Client: A tryptophan on a loop marks this site on YtxJ, a bacillithiol system protein from Bacillaceae.

The target sequence is: MKKIDTVQEFEQLSETNPRFFFMKHSLTCPVSSNAFTEYQAFLNKHEEEDGYYLAVQESRELSQHIAEKYGIRHESPQAFLFIEGKPGWTASHWKITESELDKL

The starting minibinder, 78 residues long, is: NHLSEEELQELLIQDQEEDLESALIAFEEAKNDPEERERYKKMIRWMSKSYVKRFYKKFGFLSPAFLRMIAKYYNLIQ

How do they meet?

Consultant: All structures and outcomes here are computed, with no experimental confirmation. The binder's first helix faces polar target residues, including Ser26, Arg60 and Arg73. Its second covers the target's Pro30, Val31, His93 and that tryptophan, Trp94. Each variant is compared with the template, meaning the best design so far.

Client: What does Glu36Gln + Tyr40Phe do?

Consultant: It is predicted to be very harmful. In the template, both second-helix residues lie against the target's Trp94. The substitutions remove the charge that pairs with target Lys95 and the hydroxyl available to bond with His93, and no reliable binding pose remains.

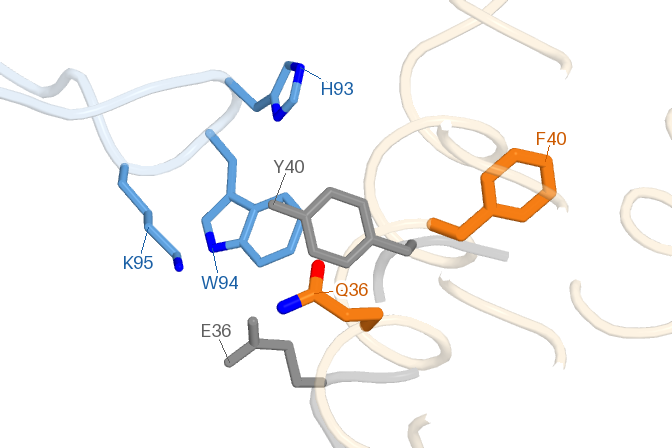
Glu36Gln + Tyr40Phe overlaid on the template pose, with old side chains gray, new ones orange, and target His93, Trp94 and Lys95 blue. The close-ups each come from a single predicted structure, whose polar contacts are dashed; the discussion ignores those that don't recur across predictions.

Client: And Lys41Arg?

Consultant: The predicted effect is strongly negative, leaving the binder's placement uncertain. This second-helix lysine has no consistent target contact and arginine keeps its charge, so the contacts offer no explanation.

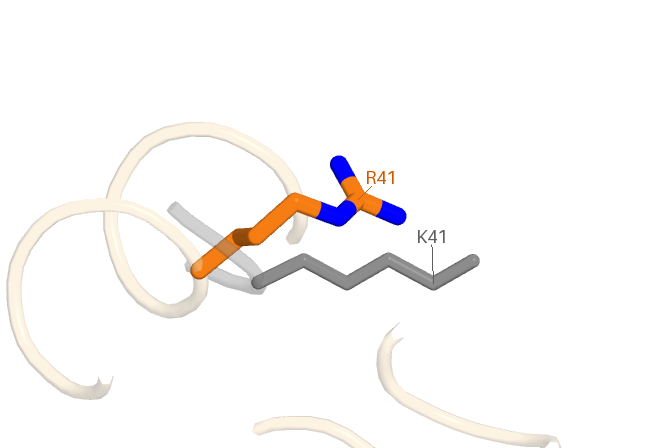
Lys41Arg on the template pose, with no target residue near enough to draw.

Client: How about Asp15Lys + Tyr40Glu?

Consultant: That is computed to be highly unfavorable, with no dependable pose. Binder Asp15 forms a salt bridge with target Arg60, which lysine might repel, while glutamate removes the ring lying on His93 and Trp94. Neither effect is isolated.

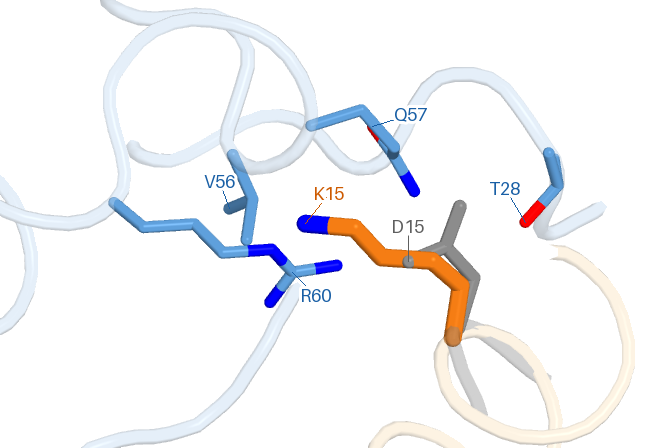
Asp15Lys on the template pose, near target Thr28, Val56, Gln57 and Arg60.

Client: Glu29Tyr + Tyr51Trp?

Consultant: This pair is predicted to be very harmful, and the binder finds no clear position. Tyrosine cannot keep Glu29's salt bridge to target Arg73, and tryptophan may be too bulky where Tyr51 meets the target's Cys29 and Pro30.

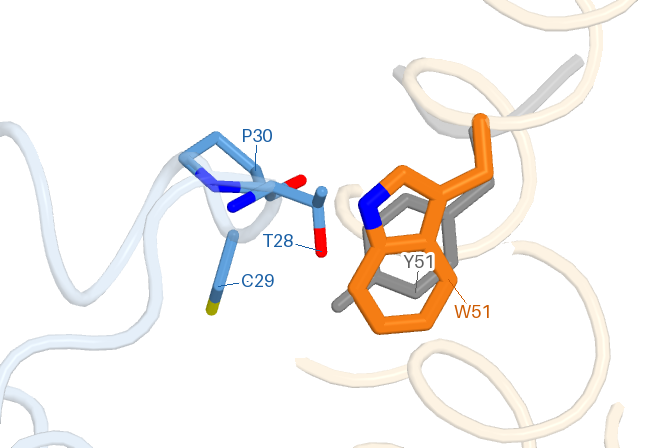
Tyr51Trp on the template pose, beside target Thr28, Cys29 and Pro30.

Client: What comes of Glu36Thr + Trp46Gln?

Consultant: A large negative effect is predicted, without a trustworthy pose. Threonine gives up the charge facing target Lys95, and glutamine replaces a broad ring covering the target's nonpolar Pro30 and Val31. Either loss could matter.

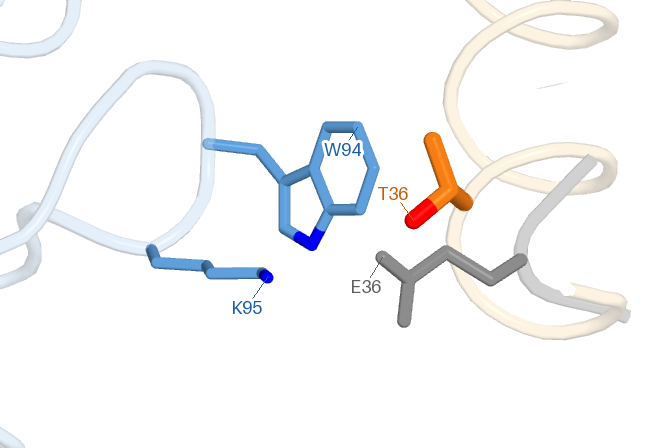
Glu36Thr on the template pose, by target Trp94 and Lys95.

Client: And Ala26Gly + Tyr40Ala?

Consultant: It is computed to be strongly unfavorable, with the docking unresolved. Binder Ala26 only grazes target His93, but glycine may loosen the first helix, while alanine lacks Tyr40's reach toward His93 and Trp94.

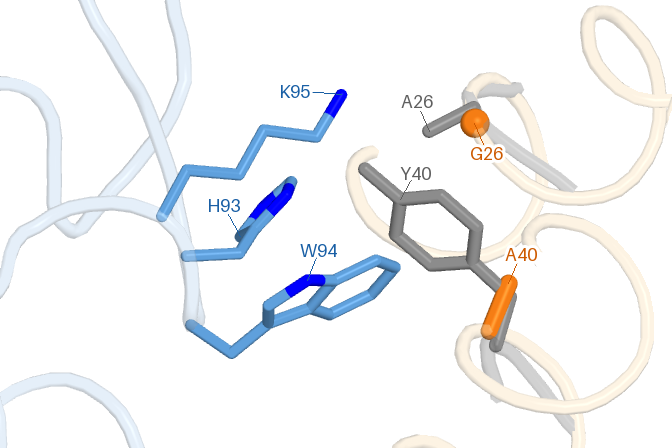
Ala26Gly + Tyr40Ala on the template pose, with target His93, Trp94 and Lys95.

Client: What about Gln16Tyr + Trp46Tyr + Ser50His + Val52Ile?

Consultant: This variant is predicted to be helpful and becomes the template. Tyr16 rests against target Thr28, which glutamine hardly reached. Tyr46 still covers the target's Pro30 and Val31, His50 stays on Pro30, and Ile52 has no regular partner. Binder Asp19 trades a hydrogen bond to target Ser76 for one to Thr28, while binder Ser22 bonds to Ser76's backbone. A closer fit around Thr28 may contribute, but no single substitution can take the credit.

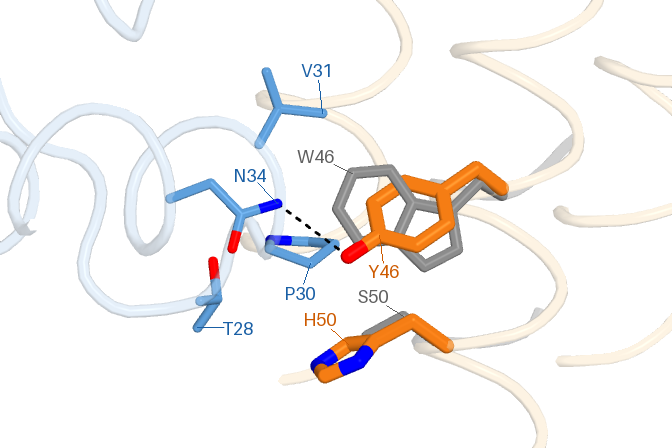
Trp46Tyr + Ser50His with target Thr28, Pro30, Val31 and Asn34.

Client: Asp15Asn + Asp19Phe + Glu36Thr + His50Val?

Consultant: The predicted effect is strongly negative, and no convincing pose emerges. Phenylalanine cannot reproduce Asp19's hydrogen bonds to target Ser26 and Thr28, a plausible cause, though the residues facing the target's Arg60, Lys95 and Pro30 change too.

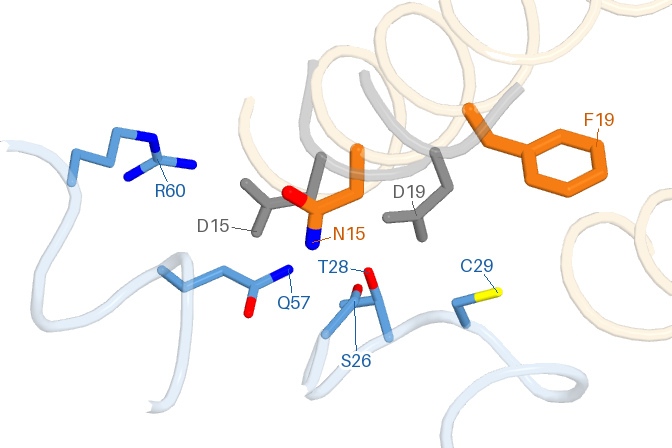
Asp15Asn + Asp19Phe on the template pose, near target Ser26, Thr28, Cys29, Gln57 and Arg60.

Client: And Asp15Asn alone?

Consultant: It is computed to be favorable and is carried forward. Asparagine stays against target Thr28, loses the Gln57 contact, and replaces the Arg60 salt bridge with a hydrogen bond. This position apparently needs no negative charge, perhaps because binder Glu18 already pairs with Arg60.

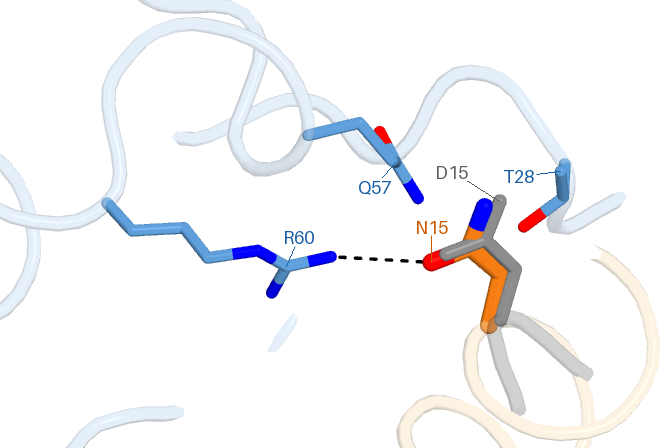
Asp15Asn with target Thr28, Gln57 and Arg60.

Client: What does Asn15Tyr + Ser22Asp do?

Consultant: Its predicted effect is positive, so both substitutions enter the template. Tyr15 gives up the bond to target Arg60 and lies across Thr28 and Gln57. Asp22 keeps serine's hydrogen bonds to target His93 and the Ser76 backbone, and touches Glu75 despite their like charges. Binder Tyr46 also gains a bond to target Asn34. The added packing and bonding may outweigh the repulsion.

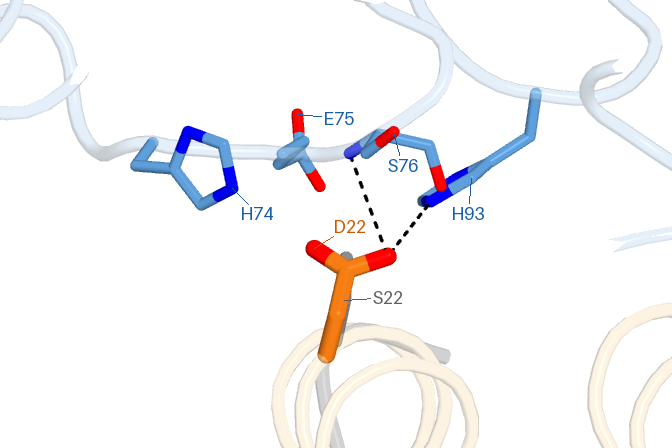
Ser22Asp among target His74, Glu75, Ser76 and His93.

Client: Gln14Pro?

Consultant: That is predicted to be very harmful. Gln14 merely brushes target Arg60, and proline makes no lasting contact, but neighboring Tyr15 comes off target Thr28. Lacking a backbone amide hydrogen, proline probably distorts the first helix.

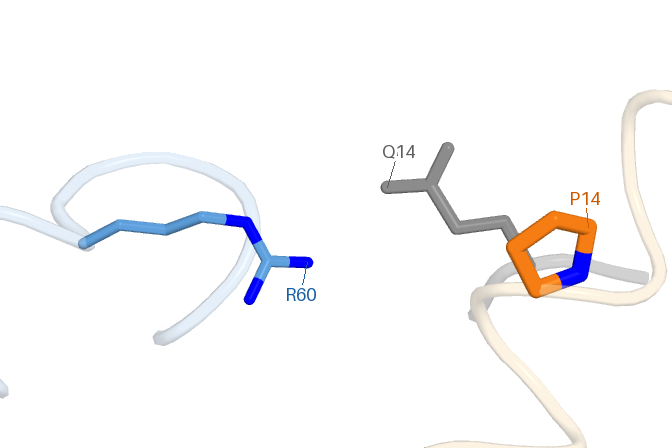
Gln14Pro near target Arg60.

Client: How about Tyr40Asn?

Consultant: It is predicted to be harmless, with no real gain, so the template keeps Tyr40. Asparagine loses the contacts with target His93 and Trp94, and binder Glu36 and Arg39 also leave Trp94. Binder Tyr46 picks up Trp94 while releasing Asn34, which may compensate. The earlier paired losses therefore cannot simply be blamed on position 40.

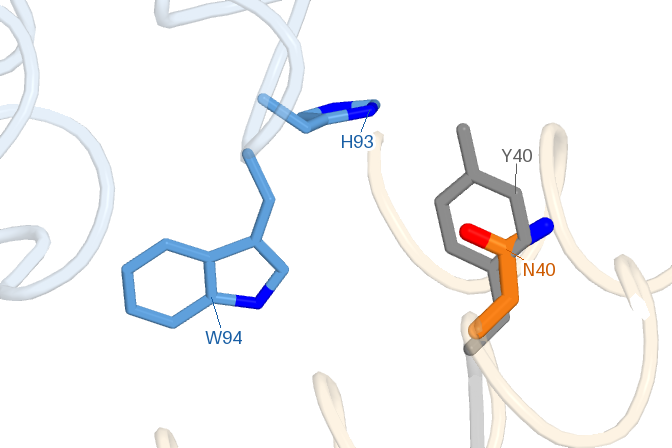
Tyr40Asn beside target His93 and Trp94.

Client: Tyr16Arg + Asp22Leu + Glu29Asp + Met43Phe?

Consultant: Together they are computed to be highly unfavorable, with no settled pose. Leucine cannot make Asp22's hydrogen bonds, arginine replaces the ring on target Thr28, and aspartate shortens the reach to Arg73. Phenylalanine may also crowd the space where flexible Met43 meets target Val31, His93 and Trp94.

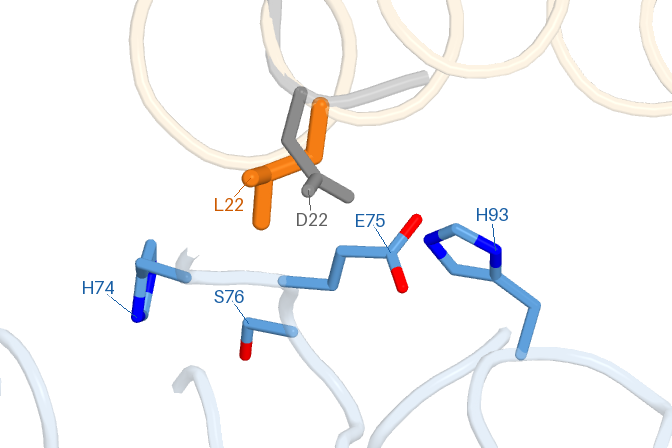
Asp22Leu on the template pose, among target His74, Glu75, Ser76 and His93.

Client: And Tyr15Asp + Ala26Val?

Consultant: The predicted effect is strongly negative, even though the salt bridge to target Arg60 returns. Val26 only skims the target's Arg73, Glu75 and His93, while binder Asp22 loses its bond to His93 and binder Glu36 leaves Trp94. Branched valine might shift the helix, and aspartate already trailed asparagine at position 15.

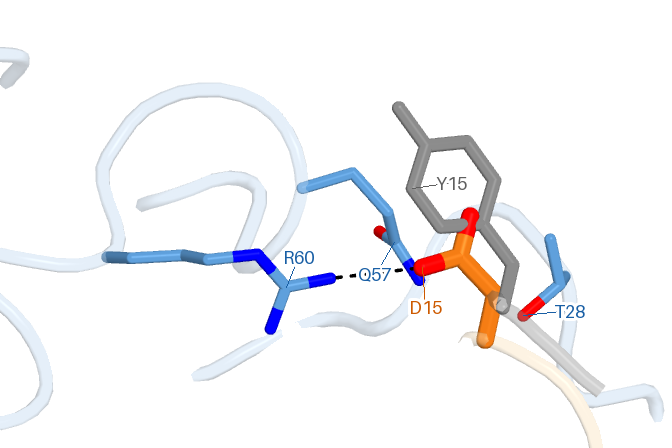
Tyr15Asp with target Thr28, Gln57 and Arg60.

Client: What about Tyr16Gln + Asp22Ser?

Consultant: Restoring these starting residues is predicted to be very harmful. Gln16 scarcely reaches target Thr28, and Ser22 makes only glancing contact with the target loop from Arg73 to Ser76. Serine formed hydrogen bonds there in earlier templates, so its fit seems to depend on its neighbors.

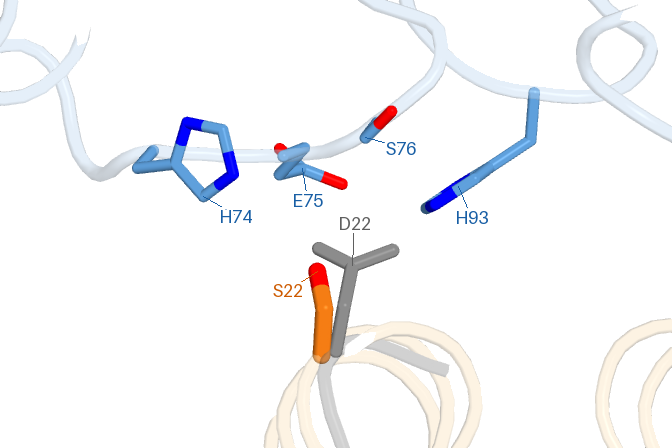
Asp22Ser by target His74, Glu75, Ser76 and His93.

Client: Asp19Thr?

Consultant: It is computed to be strongly unfavorable, leaving no reliable pose. Binder Asp19 hydrogen-bonds to target Ser26, Thr28 and the backbone of Cys29. Neutral, shorter threonine probably cannot satisfy those donors as a carboxylate does.

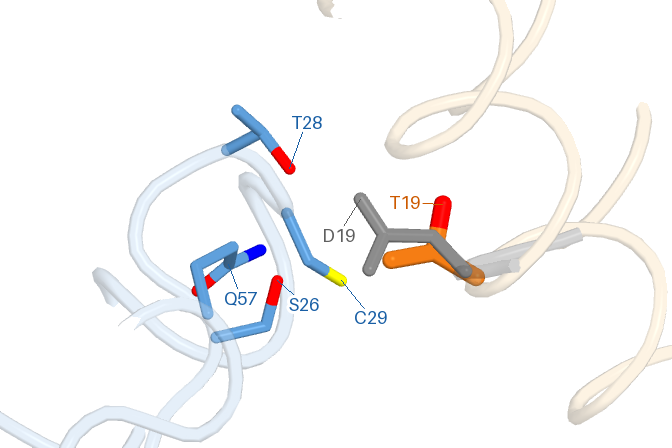
Asp19Thr on the template pose, near target Ser26, Thr28, Cys29 and Gln57.

Client: Which design comes out best?

Consultant: The one carrying Asp15Tyr + Gln16Tyr + Ser22Asp + Trp46Tyr + Ser50His + Val52Ile. Relative to the start, the predicted effect is strongly positive, and the interface is modelled with confidence.

Its sequence is: NHLSEEELQELLIQYYEEDLEDALIAFEEAKNDPEERERYKKMIRYMSKHYIKRFYKKFGFLSPAFLRMIAKYYNLIQ

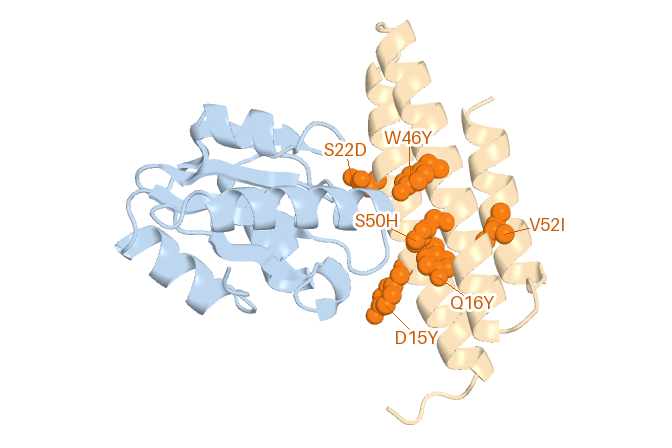
The final complex, target pale blue and binder pale orange, with side chains changed from the start as orange spheres.

Client: What does this target want from a binder?

Consultant: On the first helix, the predictions favor Asp19 bonding into the target loop from Ser26 to Cys29, and a neutral residue over aspartate at 15. Tyrosines at 15 and 16 against target Thr28, and Asp22 between Ser76 and His93, are favored in combination. Binder Glu18 and Glu29 supply acids for the target's Arg60 and Arg73.

On the second helix, the favored design spreads methionines 43 and 47 and rings at 46, 50 and 51 over the patch around target Pro30 and Val31. Binder Met43 also reaches Trp94, and Glu36 pairs with Lys95. None of these is tested alone, while position 40 tolerates asparagine in the final design.

The predictions argue against replacing Asp19, putting proline at 14, or stripping several polar contacts at once. Even a conservative change without target contacts, such as Lys41Arg, can be costly.